Designing a minibinder for a Rufibacter ArsR/SmtB family transcription factor

This site on an ArsR/SmtB family transcription factor from an unclassified Rufibacter poses a chemical problem: its helices set greasy side chains right beside acidic ones. A binder has to cover the nonpolar surface without stranding those charges away from water or a polar partner.

Target sequence: MDGSFARVANGLEMAGNAVRLKILFLLSEEQGLCVCDLSDILGVSVSAVSQHLRKMKDRSLIQSMKEGQTIYYSLSPEYGEVLRPFFQIVTESELAETV

Starting binder, 81 residues: SKREVVEFLLRLLNHRERRTIRRIRAIEAKGVISEKDMKRYMRLKIRLMPTFAEIRLMKFILKKINARAADADDADDAAAQ

Predicted complex (target, then binder):
Amino acid sequence: MDGSFARVANGLEMAGNAVRLKILFLLSEEQGLCVCDLSDILGVSVSAVSQHLRKMKDRSLIQSMKEGQTIYYSLSPEYGEVLRPFFQIVTESELAETV
Amino acid sequence: SKREVVEFLLRLLNHRERRTIRRIRAIEAKGVISEKDMKRYMRLKIRLMPTFAEIRLMKFILKKINARAADADDADDAAAQ
Repeated sequence: MDGSFARVANGLEMAGNAVRLKILFLLSEEQGLCVCDLSDILGVSVSAVSQHLRKMKDRSLIQSMKEGQTIYYSLSPEYGEVLRPFFQIVTESELAETV
Repeated sequence: SKREVVEFLLRLLNHRERRTIRRIRAIEAKGVISEKDMKRYMRLKIRLMPTFAEIRLMKFILKKINARAADADDADDAAAQ
């Protein structure tokens, strides 16, 4: 019944960290990234990325798929719409100031 | 900062480009290419075009940011004289 408010609150709580927000943005832009991909793009250690991924997976913001020996992560469908305005704030604000 | 966002997006786009090219080359390396592989090949080629354009845009924006920083340094030097 109150799942919608809880879902939005959960998304905002997890996205309220700069590293987690960047991870969520990357997962919204790509269809599946492993921890090594995220570490490389972000310039953050594998262990730090893994801790954030575990947190967000435990809170159901992201999903994982195992393909061979590699685990790939993607954004849970219900959180794409919740988070899109925040991704737009970053990209539109910064890029709008560019010629 | 704007530089940080542009560099972050460029890292994402470069990763996407390398991944897409790698997948294309894997299909090209096959001796016999199925109809499904040919469709995937064409989809990948089509996706690569916008990625090249976005990379060019981000590099252009970064070039302008660097030019503005150089102009600011010159202005500071002139003021210090």

No affinity experiments back this account, and both the structures and the binding outcomes are computed predictions. Each step mutates the binder and compares it with the baseline, the best design up to that point.

Step 1. R16, in the binder's first helix, forms salt bridges with target E29 and E30. What happens to binding with R16M?

Prediction: It likely goes down. The variant has no reliable pose, but removing a positive charge beside two glutamates is a plausible cause.

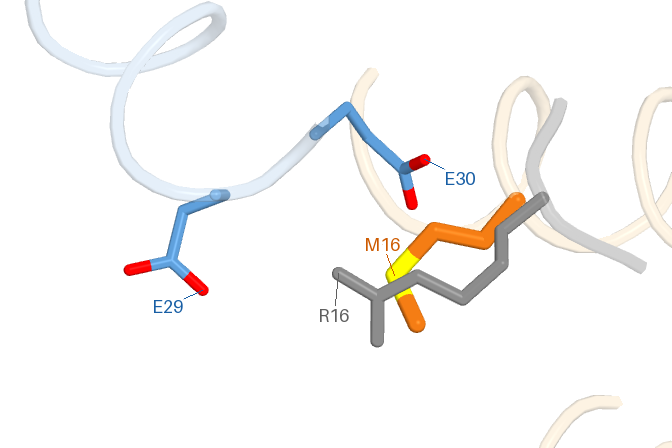
R16M near target E29 and E30, with the old side chain gray, the new one orange and target residues blue. These views use one predicted model apiece and draw its polar contacts as dashes; the text goes by what most predictions agree on, which may be fewer bonds.

Step 2. Binder K2 bonds to target E94 through its backbone and pairs with E97, while binder F8 rests against target K22, F25 and L26. Does K2F+F8W send binding up, down, or leave it flat?

Prediction: Down. The modelled placement is uncertain, and the lost charge cannot be separated from the larger ring.

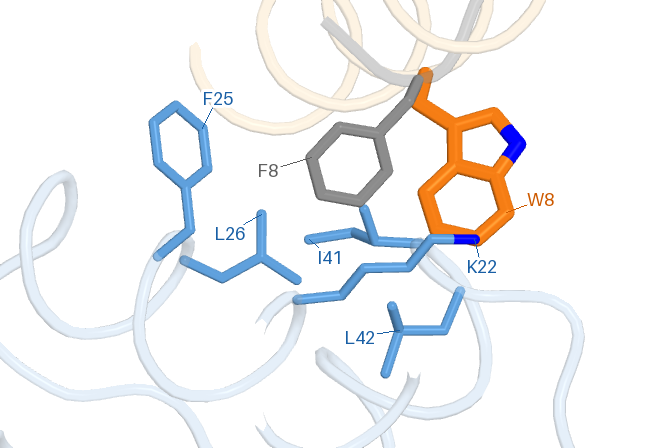
F8W, overlaid on the earlier pose, with target K22, F25 and L26.

Step 3. Binder H15 hydrogen-bonds to target D37 and lies against D37 and I41. Would H15M be a step backward?

Prediction: No, more like standing still. Methionine gives up histidine's polar ring, but without a trustworthy pose it is unclear what it offers instead.

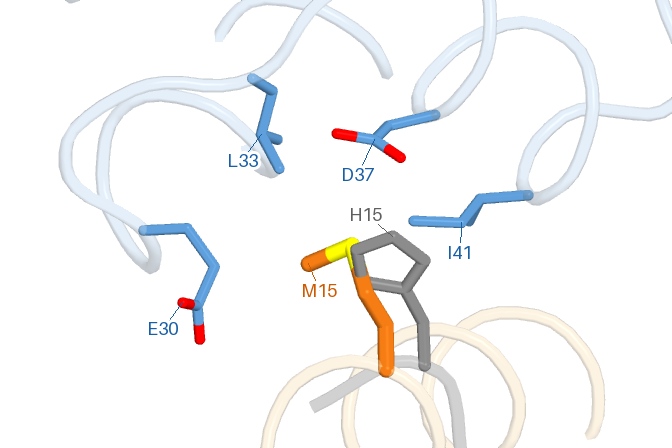
H15M near target L33, D37 and I41.

Step 4. Binder F8 still sits on target K22, F25 and L26. What happens to binding with F8Y alone?

Prediction: It likely goes down. No dependable pose emerges. The only addition is a hydroxyl, which may be poorly accommodated in this largely nonpolar patch.

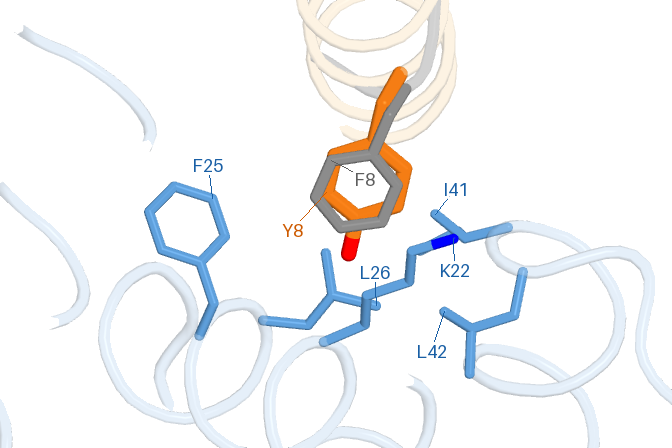
F8Y, overlaid on the earlier pose, with target K22, F25 and L26.

Step 5. Binder K2 contacts target E94 and E97, and binder L9 leans on target F25. Is binding up, down, or flat with K2R+L9A?

Prediction: Down. The docking is again uncertain. Arginine keeps the charge, so lost leucine packing is a reasonable suspect, though neither mutation is tested alone.

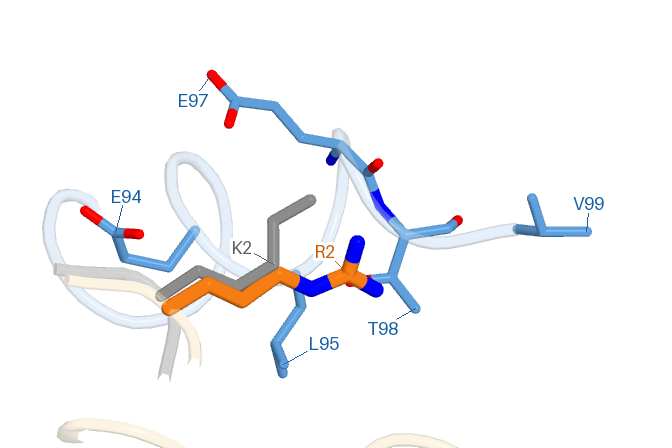
K2R, overlaid on the earlier pose, with target E94, E97 and T98.

Step 6. Binder H15 touches target D37 and I41. Would H15W set binding back?

Prediction: No, a step forward. W15 keeps a hydrogen bond to D37 and spreads across target E30, L33, D37 and I41, while binder R19 picks up a salt bridge with E30. The broad indole probably covers surface that histidine cannot reach. H15W joins the baseline.

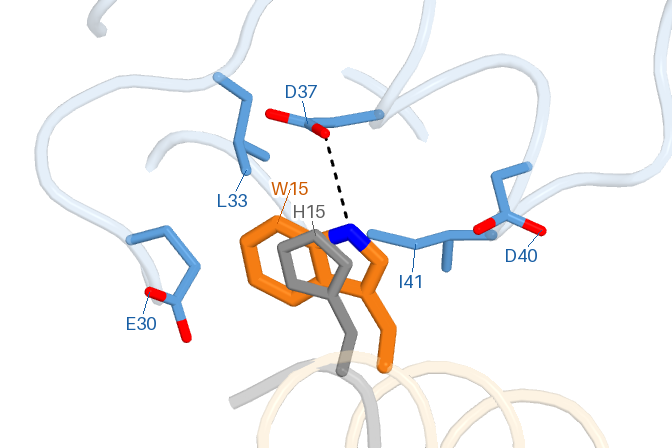
H15W with target E30, L33, D37 and I41.

Step 7. Binder S1 only grazes target E94, and binder R19 pairs with target E30. What happens to binding with S1P+R19K?

Prediction: It likely stays put. P1 also grazes E94, and K19 only brushes target D37. A new salt bridge from binder E4 to target K22 may offset the lost one. The baseline is unchanged.

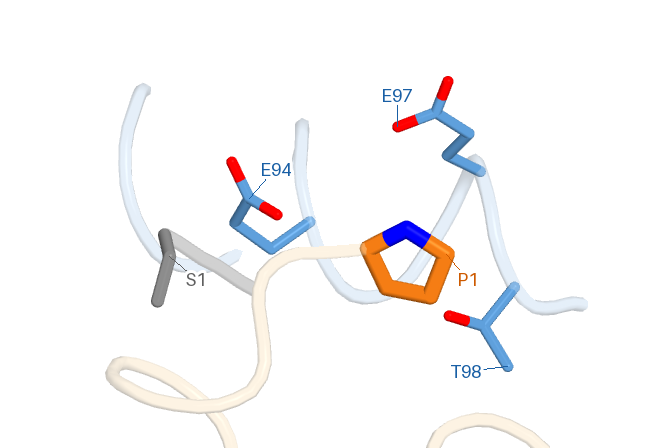
S1P with target E94, E97 and T98, the old binder overlaid on the new pose.

Step 8. Binder L12 nestles against target L26, E29 and I41. Does L12Y move binding up, down, or neither?

Prediction: Up. Y12 keeps those neighbours, adds packing on target E30 and hydrogen-bonds to it, although binder R16 loses its salt bridge with E29. A ring with a polar tip seems well matched to this border between greasy and acidic surface. L12Y is carried forward.

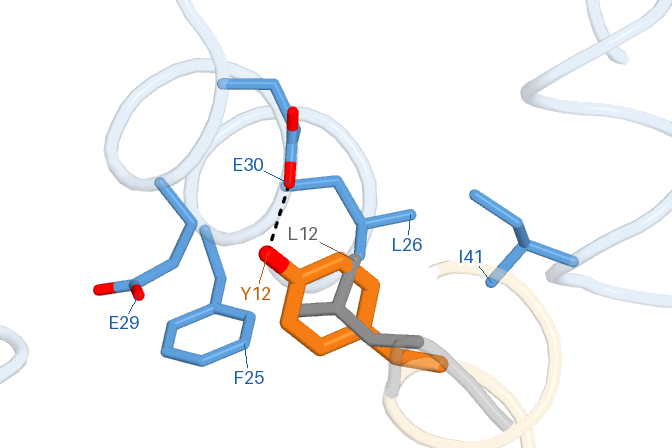
L12Y with target L26, E29, E30 and I41.

Step 9. R68, in the binder's second helix, skims target E97, T98 and V99. Would R68M be a step backward?

Prediction: No, it holds about level. M68 makes no lasting contact, and the arginine probably contributes little here to begin with. R68 stays.

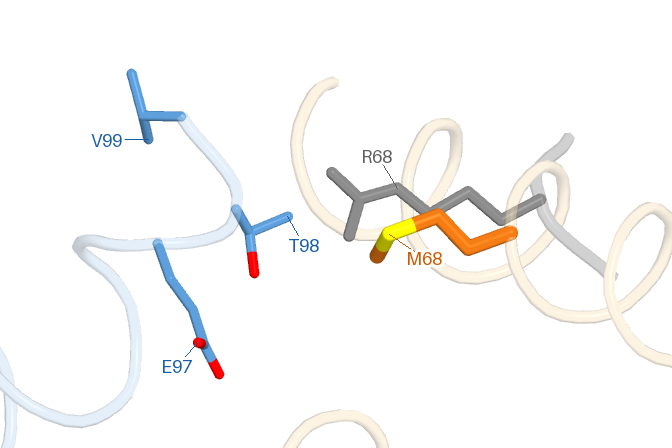
R68M near target E97, T98 and V99.

Step 10. Binder R11 hydrogen-bonds to the backbone of target I41, and binder M58 lies on target L95. What happens to binding with R11W+M58T?

Prediction: It likely goes down. W11 keeps the backbone bond and packs against I41, but T58 loses touch with the target, and binder W15 slips off target D40. Either the shorter side chain at 58 or the lost charge at 11 could be responsible.

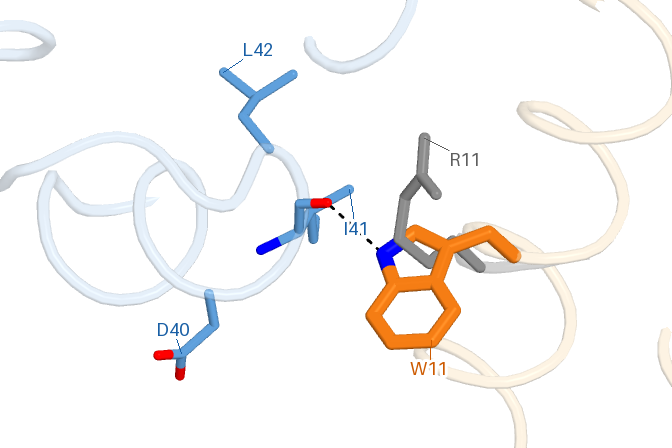
R11W with target D40, I41 and L42.

Step 11. Binder R16 now only brushes target E29 and E30, while binder R18 forms a salt bridge with target D40. Up, down, or flat: how does R16N+R18K affect binding?

Prediction: Down. N16 makes faint contact with E30, and K18 finds no stable partner. Less positive charge and shorter reach along this acidic edge may both matter.

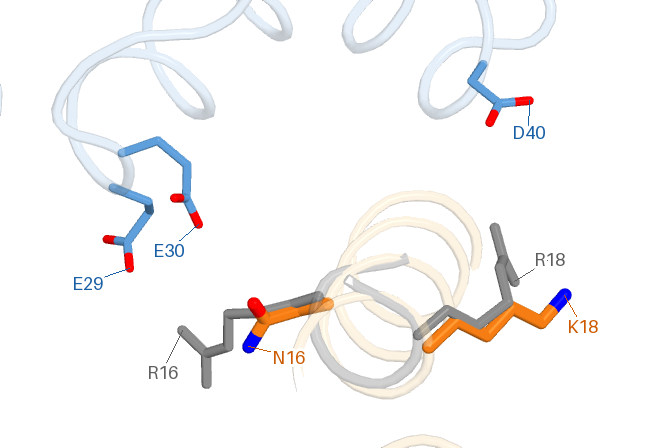
R16N+R18K with target E29, E30 and D40.

Step 12. In the current baseline, binder R19 pairs with target D37. Would R19Y cost binding?

Prediction: No, it stays about the same. Y19 has no persistent contact, which suggests that the salt bridge is worth little, as is common for ion pairs exposed to water. The baseline keeps R19.

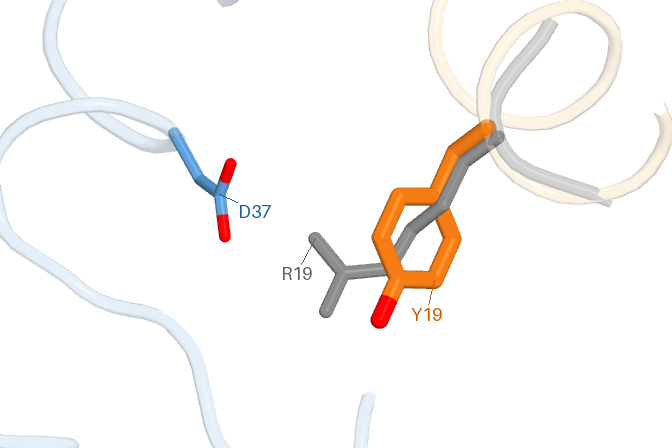
R19Y near target D37.

Step 13. Binder R11 bonds to the backbone of target I41, and binder K64 just reaches target V99. What happens to binding with R11M+K64L?

Prediction: It likely goes down. M11 only grazes I41, L64 has no regular contact, and binder W15 loses target D40. Methionine cannot donate arginine's side-chain hydrogen bond, a possible cause, but the pair also removes two positive charges facing an acidic target.

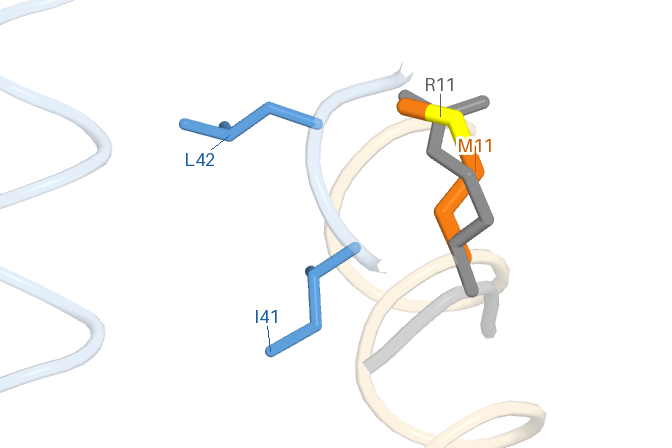
R11M with target I41 and L42.

Step 14. Binder K2 now sits only loosely by target E94, E97 and T98, and binder L57 has no stable contact. Is binding up, down, or flat with K2S+L57R?

Prediction: Up. S2 hydrogen-bonds to both the side chain and the backbone of E94, while R57 has no steady partner. A small polar residue may let the start of the helix settle closer, though the added charge at 57 could also help. Both mutations enter the baseline.

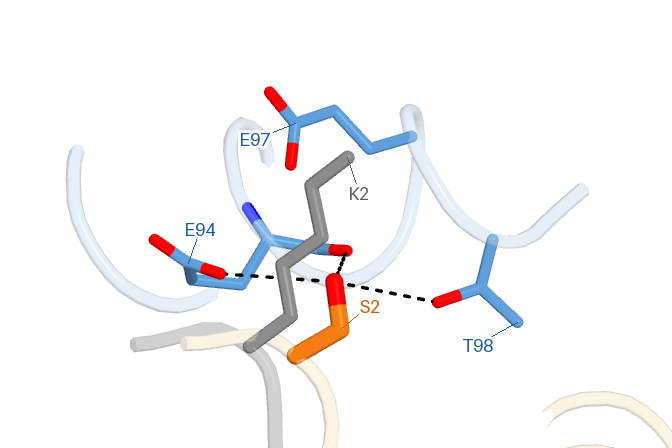
K2S with target E94, E97 and T98.

Step 15. Binder S2 bonds to target E94, and binder F8 contacts target K22, F25, L26 and L42. Would S2H+F8W be a step backward?

Prediction: Yes, binding worsens. H2 trades the E94 hydrogen bonds for packing and a bond to target E97, while W8 touches the same residues as before. The E94 bonds may be missed, but every variant that replaces F8 also fares worse, so neither mutation can be blamed alone.

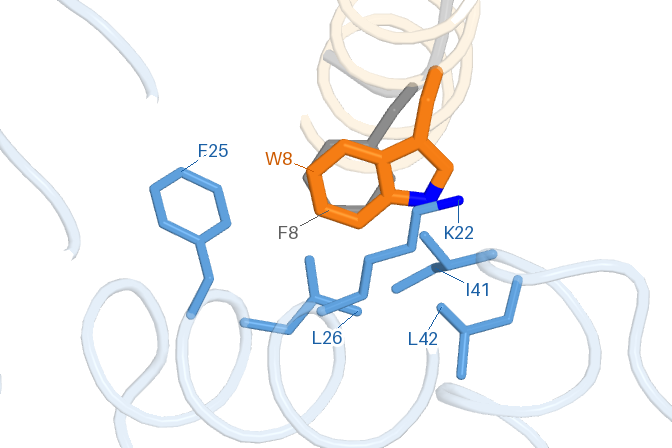
F8W with target K22, F25, L26 and L42.

Step 16. Binder V5 rests on target V90 and E94, and binder P50, in the second helix, has no lasting contact. What happens to binding with V5L+P50E?

Prediction: It likely goes up. L5 packs against target T91, E94 and L95, and E50 stays off the interface. Binder R57 gains a salt bridge with target E92, and binder I61 reaches L95. Leucine may fill the space better, and removing proline may steady the second helix. Both mutations are kept.

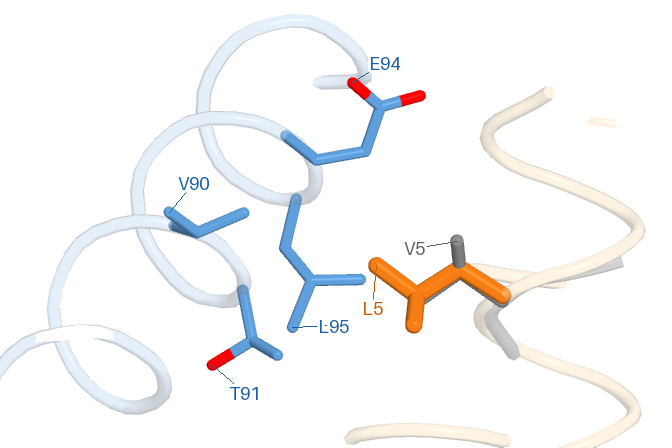
V5L with target V90, T91, E94 and L95.

Step 17. Binder I61 covers target L95 and T98, and binder K64 skims target V99. Does I61V+K64I take binding up, down, or leave it flat?

Prediction: Flat. I64 packs against V99, but V61 keeps only T98, and binder L5 also loses L95. The gain and losses may cancel, and the pair is not kept.

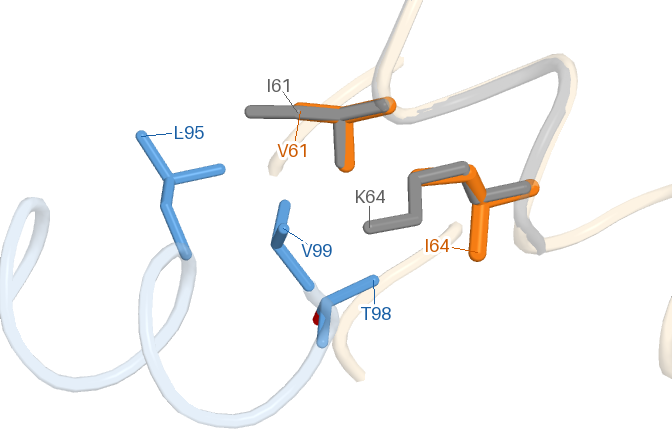
I61V+K64I with target L95, T98 and V99.

Step 18. Binder R19 still forms its salt bridge with target D37. Would R19D be a step backward?

Prediction: No, more like standing still. D19 makes no consistent contact. With lysine, tyrosine and even a reversed charge all tolerated, this position appears peripheral. The baseline stands.

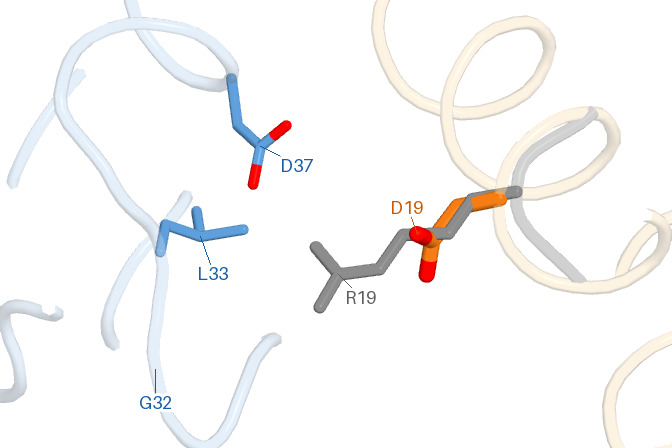
R19D near target G32, L33 and D37.

Step 19. Binder W15 spans target E30, L33, D37 and I41, and binder R57 pairs with target E92. What happens to binding with W15M+R57K?

Prediction: It likely goes down, and by a lot. M15 retains only I41, K57 loses the salt bridge, and binder M58 comes off target L95. Steps 3 and 6 suggest that losing the indole is a major cause, though R57K may add to it.

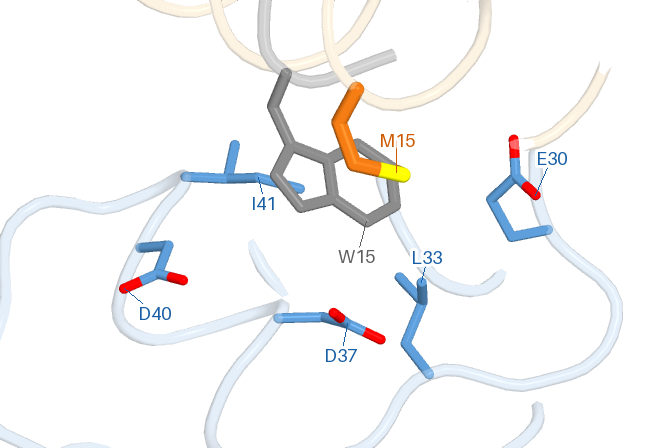
W15M with target E30, L33, D37 and I41.

The best design comes from step 16 and carries K2S+V5L+L12Y+H15W+P50E+L57R. It is predicted to bind far better than the start, with a confidently modelled interface.

Final binder: SSRELVEFLLRYLNWRERRTIRRIRAIEAKGVISEKDMKRYMRLKIRLMETFAEIRRMKFILKKINARAADADDADDAAAQ

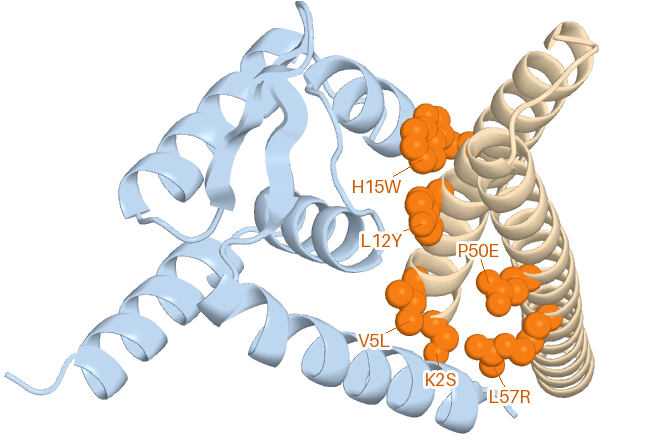
The whole final complex, with the target pale blue, the binder pale orange and side chains that differ from the start as orange spheres.

The predictions favor a row of aromatic residues along the binder's first helix: phenylalanine at 8 against target K22, F25 and L26, tyrosine at 12 bonding to target E30, and tryptophan at 15 across target L33, D37 and I41. The gains at 12 and 15 are the clearest, since each is tested alone.

On evidence from paired mutations and modelled contacts, they also favor a small hydrogen-bonding residue at 2 beside target E94, and aliphatic side chains at 5, 9, 58 and 61 around target L95. Arginines suit the polar rim, with binder R11 at the backbone of target D40 and I41, R16 and R18 near the acidic edge, and R57 at target E92. Binder positions 19 and 68 appear forgiving.

The changes to avoid, by these predictions, are a hydroxyl or larger ring at 8, methionine in place of tryptophan at 15, shortened side chains at 9 or 58, and loss of the positive charge at 11 or 16.